# Fitting an antibody to stage III sporulation protein AB

The target is stage III sporulation protein AB from *Faecalibacterium*, or possibly one domain of it. The site is a mostly helical surface that mixes nonpolar and charged side chains.

Target sequence: MSAAALRWAAAALLAVCGFCAGDARRQKLARRRRTLEQTIALLTRLRQEIAYRRTDLGQLYRTLAAEYSPGDSLGRAMKKAECFAGMQPPADLSLEEAACFAVCFGQLGRTDAGRACAQLDYYLRRFGVFLEKAREEERLSASMDRRLGLAAGAILGLLVL

Starting antibody Fv: VH: EVQLVQSGAEVKKPGESLKISCKGSGYEFKYFLIGWVRQMPGKGLEWMGYINPEKGETRYSEKFKVQVTISADKSISTAYLQWSSLKASDTAMYYCARIADFDIVLGGPTVWGQGTLVTVSS VL: DIVMTQTPLSLSVTPGQPASISCRSSQSLLDSPGFTRLHWYLQKPGQSPQLLIYEVSNLASGVPDRFSGSGSGTDFTLKISRVEAEDVGVYYCMQTLQSPPTFGQGTKVEIK

Co-folded model of the target and the binder:
């Protein structure tokens, strides 16, 4: 392989690395969005179970924890804990989202079914707002981070040539 | 059991410095703000300001921003309120409170400390 | 700053009778996502304030069902369906829409 071919291969590799670095932020935002979607789905299912089945929360926790993949941040949080009150907020969440998560799940089991459903309706609205914001952040950053990373990598690659 | 435990009552003279503390326990300190509220004798509640202990960011009411300093040491889950030079008008009960929301548009304080009485007289 | 005005400032109630406290803000407390940033606190004699109701009508954990909150925009009401001896104290409304957060003047509730 000639010296010129090696320099062009290195330049191409730097451009690809720049693109991938820019894409890492997009992937982080996507994981946060997905975790928020799963949190909403969990709260929705919990609301339905409390409203219609009057299920014991301990049994319900074990049932729902089995439905989430340990590959997901929420699934890992559920597998580490033994009950809703013991769950740690997933690491993907912002500090504000994590605080809301901790309060929401920390209060479960302290009230009757009617008040529990009202509390869940409140937190579903709050997480709905968080999800809308997360989707907008992800959309606004979707191609920009990759473009900036590719541009930076391409500049570095030209310097190698 | 979420708790905020404040330092004990203080009796001081005008011009002295003072630092009172608020220690949180039973929760993840980094997820919550700590606010400070003043209650002058026989009067209502006044918001002083808050701190984000994780980031060290503070926000003060305009009335208090040059009179007090709010700080925190997240390694020991403790927030502080301090004066460099006390005045007789600083005589009041001071409360710390945990705030569940990190944005300026907050959910209200959820857990309160027991209060620290500060008396400033000559 | 948002001014919070409570009425009445003092209220004497016969045990077992209802009580009602009004709170009015100088501007709407509705934020753009649709949450109304109005909360109610009770300070019993010699104690720290405690949260009763968050965001107008949501009862805090451990608060009896005899407490309820209602209202919208600028006008809010706390109701106690049957006042008990343990409900004595000063009730504050608080807004958290804008910095600085502000409290109402307080409504002292006594048993007569």
């Amino acid at each position: 392989m000639s010296a010129a071919a090696l320099r062009w291969a290195a330049a191409a590799l730097l451009a690809v690395c720049g693109f991938c670095a820019g894409d890492a932020r997009r992937q982080k935002l996507a994981r946060r969005r997905r975790t928020l979607e799963q949190t909403i789905a969990l709260l929705t299912r919990l609301r339905q179970e409390i409203a219609y089945r009057r299920t014991d929360l301990g049994q319900l926790y074990r049932t729902l924890a089995a439905e989430y993949s340990p590959g997901d941040s929420l699934g890992r949080a559920m597998k580490k804990a033994e009950c809703f009150a013991g769950m740690q907020p997933p690491a993907d969440l912002s500090l504000e989202e994590a605080a809301c998560f901790a309060v929401c799940f920390g209060q479960l089991g302290r009230t009757d079914a009617g008040r529990a459903c009202a509390q869940l309706d409140y937190y579903l609205r709050r997480f709905g707002v968080f999800l809308e914001k997360a989707r907008e952040e992800e959309r606004l950053s979707a191609s920009m981070d990759r473009r900036l990373g590719l541009a930076a990598g391409a500049i570095l690659g030209l310097l190698v040539l | 059991e979420v708790q905020l435990v404040q330092s004990g009552a203080e009796v001081k003279k005008p011009g002295e410095s003072l630092k009172i503390s608020c220690k949180g326990s039973g929760y993840e300190f980094k997820y919550f703000l700590i606010g400070w509220v003043r209650q002058m004798p026989g009067k209502g509640l006044e918001w002083m300001g808050y701190i984000n202990p994780e980031k060290g960011e503070t926000r003060y009411s305009e009335k208090f921003k040059v009179q007090v300093t709010i700080s925190a040491d997240k390694s020991i889950s403790t927030a502080y309120l301090q004066w460099s030079s006390l005045k007789a008008s600083d005589t009041a009960m001071y409360y710390c409170a945990r705030i569940a929301d990190f944005d300026i548009v907050l959910g209200g304080p959820t857990v309160w400390g027991q209060g620290t009485l500060v008396t400033v007289s000559s | 700053d948002i001014v919070m005005t409570q009425t009445p400032l003092s209220l004497s109630v016969t045990p077992g009778q209802p009580a009602s406290i009004s709170c009015r803000s100088s501007q709407s407390l509705l934020d753009s996502p649709g949450f109304t940033r109005l909360h109610w606190y009770l300070q019993k004699p010699g104690q720290s304030p405690q949260l009763l109701i968050y965001e107008v009508s949501n009862l805090a954990s451990g608060v009896p069902d005899r407490f309820s909150g209602s209202g919208s925009g600028t006008d809010f009401t706390l109701k106690i369906s049957r006042v008990e001896a343990e409900d004595v104290g000063v009730y504050y409304c608080m807004q958290t829409l804008q910095s600085p957060p502000t409290f109402g003047q307080g409504t002292k509730v006594e048993i007569k």

All structures here are predicted, and every change in binding is computed from them rather than measured. H: and L: mark the antibody's heavy and light chains, and target residues have no prefix. Numbering runs sequentially along each chain. Each design is built on and compared with the best so far, called the reference.

## The heavy-chain loops and light-chain framework

Q: What does serine in place of H:Asp101 do?

A: It comes out ahead in the prediction and becomes the reference. The model cannot reliably place the starting antibody, but this design settles with H:Ser101, in CDR-H3, grazing Glu96. Removing a negative charge beside a glutamate probably relieves repulsion.

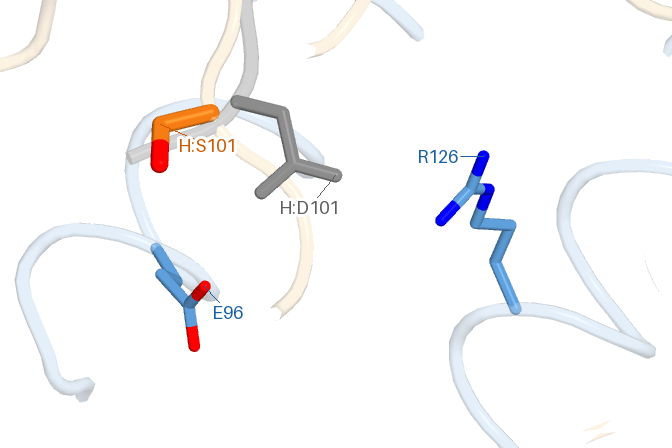
Serine in place of H:Asp101 near Glu96 and Arg126, with the old side chain gray, the new one orange and target residues blue. Throughout, dashed lines are the polar contacts of just the one model drawn; some don't hold up in repeat predictions, and the text doesn't count them.

Q: What about proline in place of L:Tyr54?

A: Predicted affinity is lower. This framework tyrosine rests against Tyr122, and with proline the binding position becomes uncertain. Proline lacks an aromatic ring and may also strain the backbone.

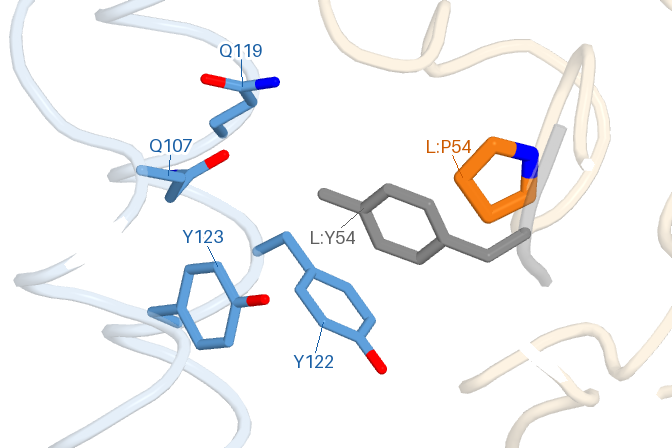
Proline in place of L:Tyr54, with Gln107, Gln119, Tyr122 and Tyr123.

Q: How do aspartate in place of H:Glu28 and arginine in place of H:Tyr31 fare?

A: The design falls far behind in the prediction, with no dependable placement. In CDR-H1, H:Glu28 only brushes Gln88, whereas H:Tyr31 covers Pro89, Leu95, Ala98 and Ala99. Charged arginine probably suits that nonpolar patch poorly, though neither mutation is tested alone.

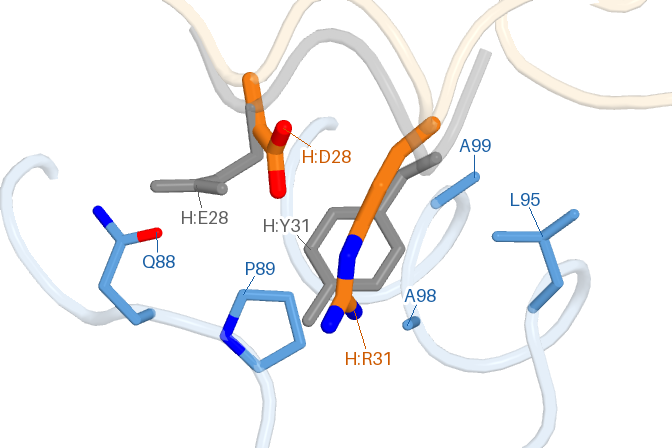
Arginine in place of H:Tyr31 and aspartate in place of H:Glu28, with Gln88, Pro89, Leu95, Ala98 and Ala99.

Q: And threonine in place of H:Glu28, with aspartate in place of H:Thr110?

A: This design is more likely to bind, by the model, and both mutations are kept. H:Thr28 still just brushes Gln88, and heavy position 110, in CDR-H3, makes no lasting contact either way. The contacts do not explain the gain.

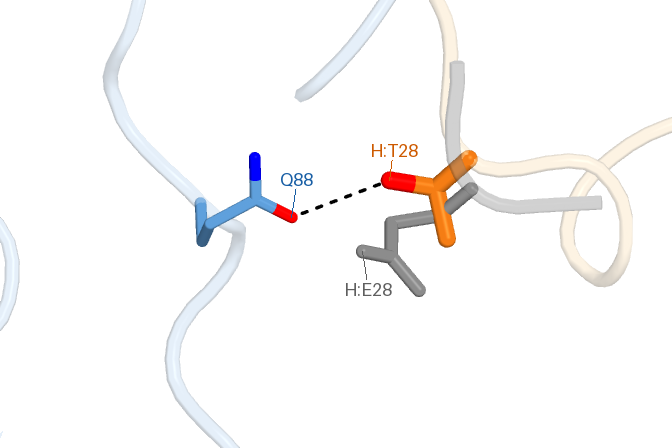
Threonine in place of H:Glu28, beside Gln88.

## The heavy-chain aromatics and CDR-L2

Q: What follows from aspartate in place of H:Lys30 and histidine in place of H:Phe102?

A: Predicted affinity is much lower, and no clear binding position remains. H:Lys30 merely skims Leu95, while H:Phe102 nestles among Glu96, Ala99, Cys100 and Phe130. A polar ring may fit that largely nonpolar patch badly, but the charge reversal could also be responsible.

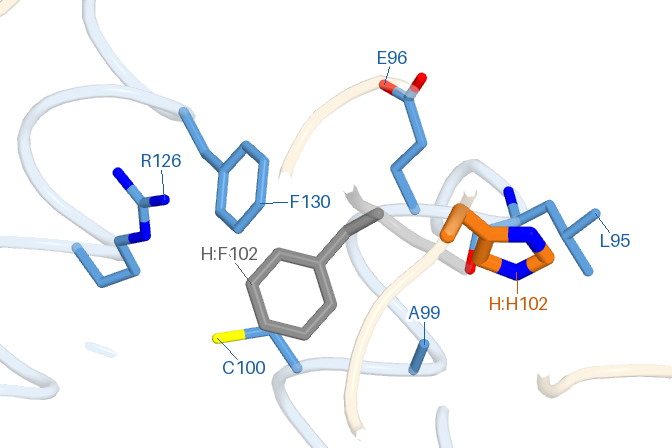
Histidine in place of H:Phe102, overlaid on the reference pose, with Leu95, Glu96, Ala99, Cys100, Arg126 and Phe130.

Q: What about isoleucine in place of H:Asp110 and glycine in place of L:Ser61?

A: By the model, the pair is far less likely to bind. In the reference, L:Ser61 of CDR-L2 hydrogen-bonds to Gln119 and H:Asp110 has no regular target partner. The variant cannot be placed reliably, perhaps because glycine loses that bond or either mutation disturbs its loop.

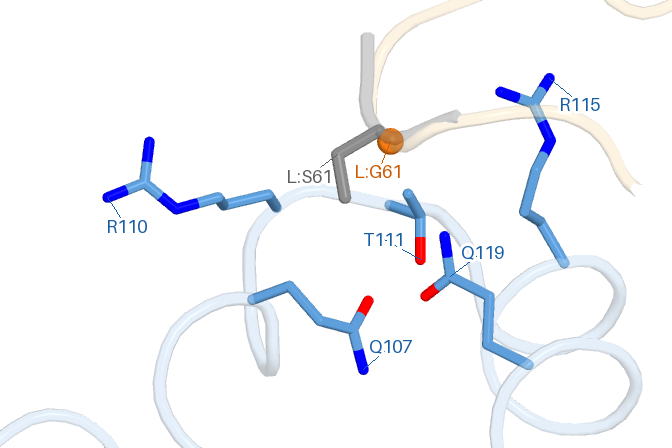
Glycine in place of L:Ser61, overlaid on the reference pose, with Gln107, Arg110, Thr111, Arg115 and Gln119.

Q: How do tyrosine in place of H:Phe102 and lysine in place of L:Ala60 compare?

A: They come out about level in the prediction, so the reference stays. H:Tyr102 loses the phenylalanine's contacts, while H:Phe32 gains one with Ala99, which may partly compensate. L:Lys60 keeps the hydrogen bond to Arg115, made through the backbone.

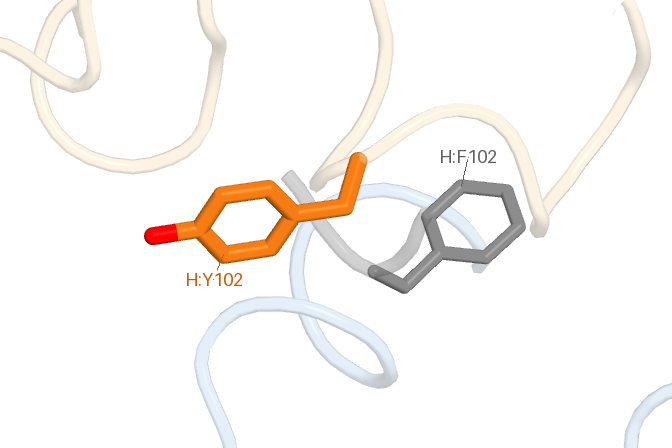
Tyrosine in place of H:Phe102, with the old binder overlaid on the new pose.

Q: And methionine in place of H:Phe32, with glutamate in place of L:Ala60?

A: Predicted affinity drops sharply. The reference sets H:Phe32 against Val103 and bonds the L:Ala60 backbone to Arg115, but this design finds no settled position. Flexible methionine may be a poor substitute for a flat ring, although glutamate could share the blame.

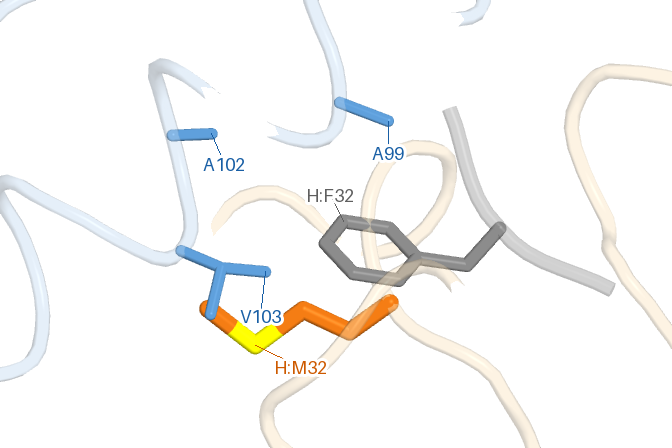
Methionine in place of H:Phe32, with Ala99, Ala102 and Val103.

## Around Arg126 and Lys133

Q: What do alanine in place of H:Glu54 and aspartate in place of L:Arg37 do?

A: The design comes out far ahead in the prediction and becomes the reference. L:Arg37, in CDR-L1, holds a positive charge near Arg126. Aspartate touches that residue only lightly, so relief of repulsion is a plausible contributor. In CDR-H2, H:Ala54 grazes Leu95, where glutamate has no stable contact.

Elsewhere, H:Phe32 adds Ala99, and H:Ser101 presses against Glu96 and hydrogen-bonds to it as H:Phe102 lets it go. Neither mutation can take sole credit.

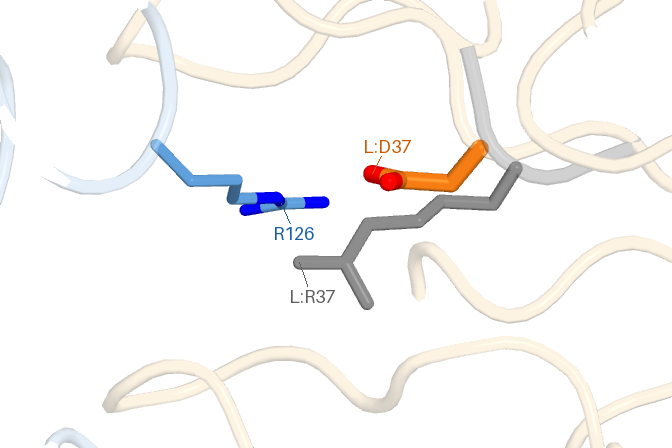
Aspartate in place of L:Arg37, beside Arg126.

Q: What about tryptophan in place of H:Phe32 and leucine in place of L:Glu55?

A: Binding is far less likely, by the model, and the placement turns uncertain. H:Phe32 fits against Ala99 and Val103, where tryptophan may be too bulky. L:Glu55 lies against Tyr122 and forms a salt bridge with Arg126, which leucine cannot make. This design cannot separate the effects.

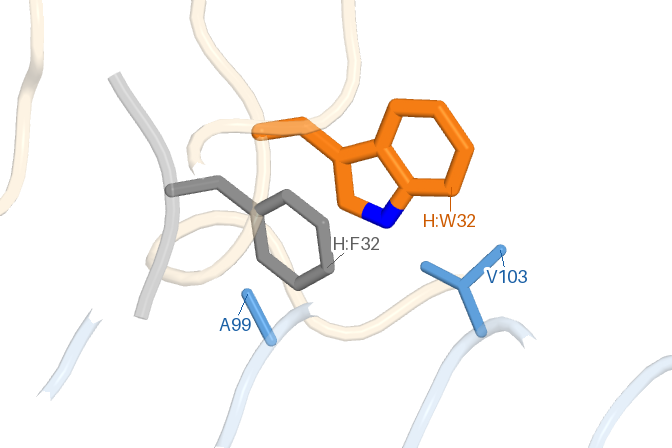
Tryptophan in place of H:Phe32, with Ala99 and Val103.

Q: How do glycine in place of H:Ile104 and asparagine in place of L:Pro33 fare?

A: Predicted affinity is higher, and both carry forward. The isoleucine has no consistent target contact, whereas H:Gly104 makes a backbone hydrogen bond to Glu96, perhaps because glycine lets the loop bend. L:Asn33 keeps proline's contact with Val129 and adds a hydrogen bond to Lys133. H:Asp103 now also leans against that lysine.

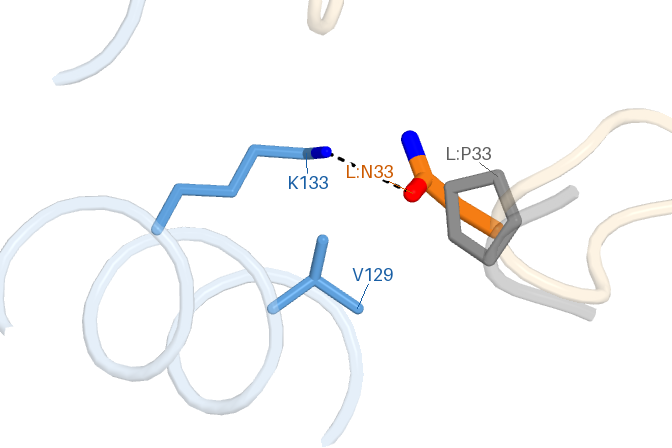
Asparagine in place of L:Pro33, with Val129 and Lys133.

Q: What does isoleucine in place of H:Asp103 change?

A: Predicted affinity holds about steady, and the reference stands. Isoleucine keeps the backbone bond to Glu96 and the packing against Lys133, but trades the Lys133 salt bridge for contact with Phe130. H:Gly104 also loses its bond to Glu96. Nonpolar packing seems to offset the polar losses.

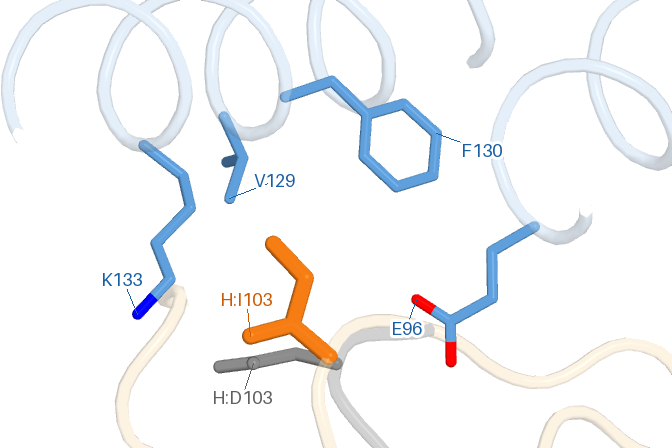
Isoleucine in place of H:Asp103, with Glu96, Val129, Phe130 and Lys133.

## The light chain near Tyr122

Q: What about isoleucine in place of L:Glu55?

A: The model finds it about as likely to bind, and it is not kept. Contact with Tyr122 survives while the Arg126 salt bridge goes. The bridge therefore looks dispensable, and its loss alone probably does not explain the earlier result with leucine.

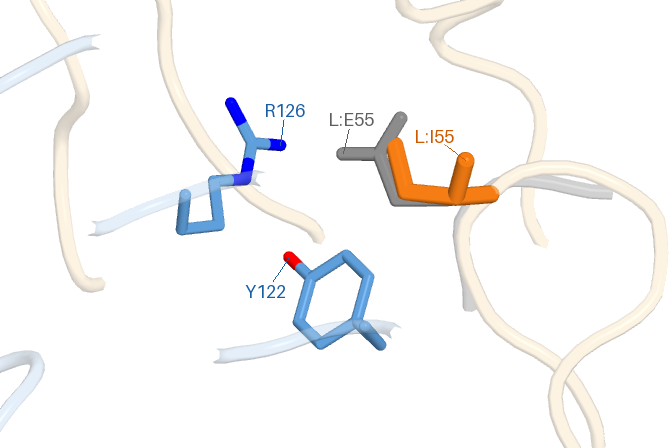
Isoleucine in place of L:Glu55, with Tyr122 and Arg126.

Q: And histidine in place of L:Tyr54, with tyrosine in place of L:Ser61?

A: The prediction is roughly a tie, leaving the reference unchanged. Histidine's ring still meets Tyr122, and L:Glu55 gains a hydrogen bond to that tyrosine. L:Tyr61 lies against Arg110 and Thr111, whereas serine only skims Gln107 and Gln119. However, H:Phe102 loses Cys100 and H:Gly104 loses its Glu96 bond, so the changes may cancel.

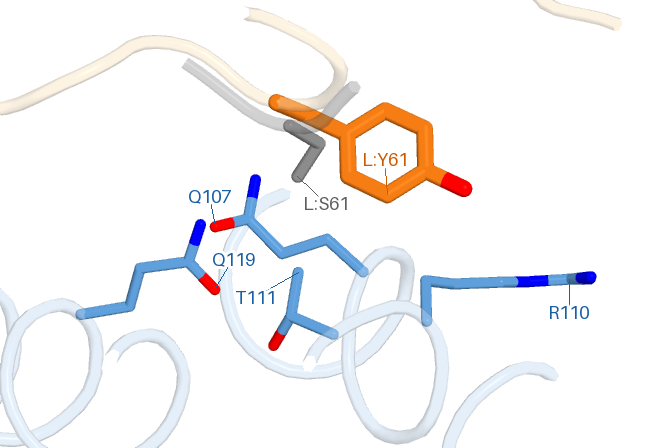
Tyrosine in place of L:Ser61, with Gln107, Arg110, Thr111 and Gln119.

## The whole interface

The best design carries H:Thr28, H:Ala54, H:Ser101, H:Gly104, H:Asp110, L:Asn33 and L:Asp37. It comes out far ahead of the start in the prediction, with a well-defined modelled interface.

Its sequence: VH: EVQLVQSGAEVKKPGESLKISCKGSGYTFKYFLIGWVRQMPGKGLEWMGYINPAKGETRYSEKFKVQVTISADKSISTAYLQWSSLKASDTAMYYCARIASFDGVLGGPDVWGQGTLVTVSS VL: DIVMTQTPLSLSVTPGQPASISCRSSQSLLDSNGFTDLHWYLQKPGQSPQLLIYEVSNLASGVPDRFSGSGSGTDFTLKISRVEAEDVGVYYCMQTLQSPPTFGQGTKVEIK

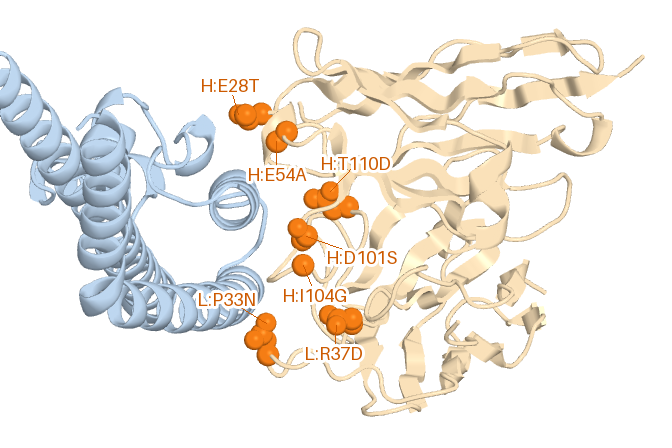
The final complex, with the target pale blue, the binder pale orange and side chains that differ from the start as orange spheres.

The predictions favor aromatic rings across the helices: H:Tyr31 on the patch around Leu95, H:Phe32 on Ala99 and Val103, H:Phe102 by Cys100 and Phe130, and L:Phe35 and L:Tyr54 on Tyr122. Around these they favor small, neutral residues at heavy positions 101 and 104 bonding to Glu96, and a polar partner for Lys133 at light position 33. Backbone bonds from L:Ala60 and L:Val63 hold Arg115. Heavy position 103 and light position 55 accept either their acidic residue or isoleucine.

The predictions argue against like charges, namely an acid at heavy position 101 facing Glu96 and probably arginine at light position 37 facing Arg126. They also disfavor proline at light position 54. On the weaker evidence of paired mutations, they discourage a charge at heavy position 31, replacing H:Phe32, histidine at heavy position 102 and glycine at light position 61.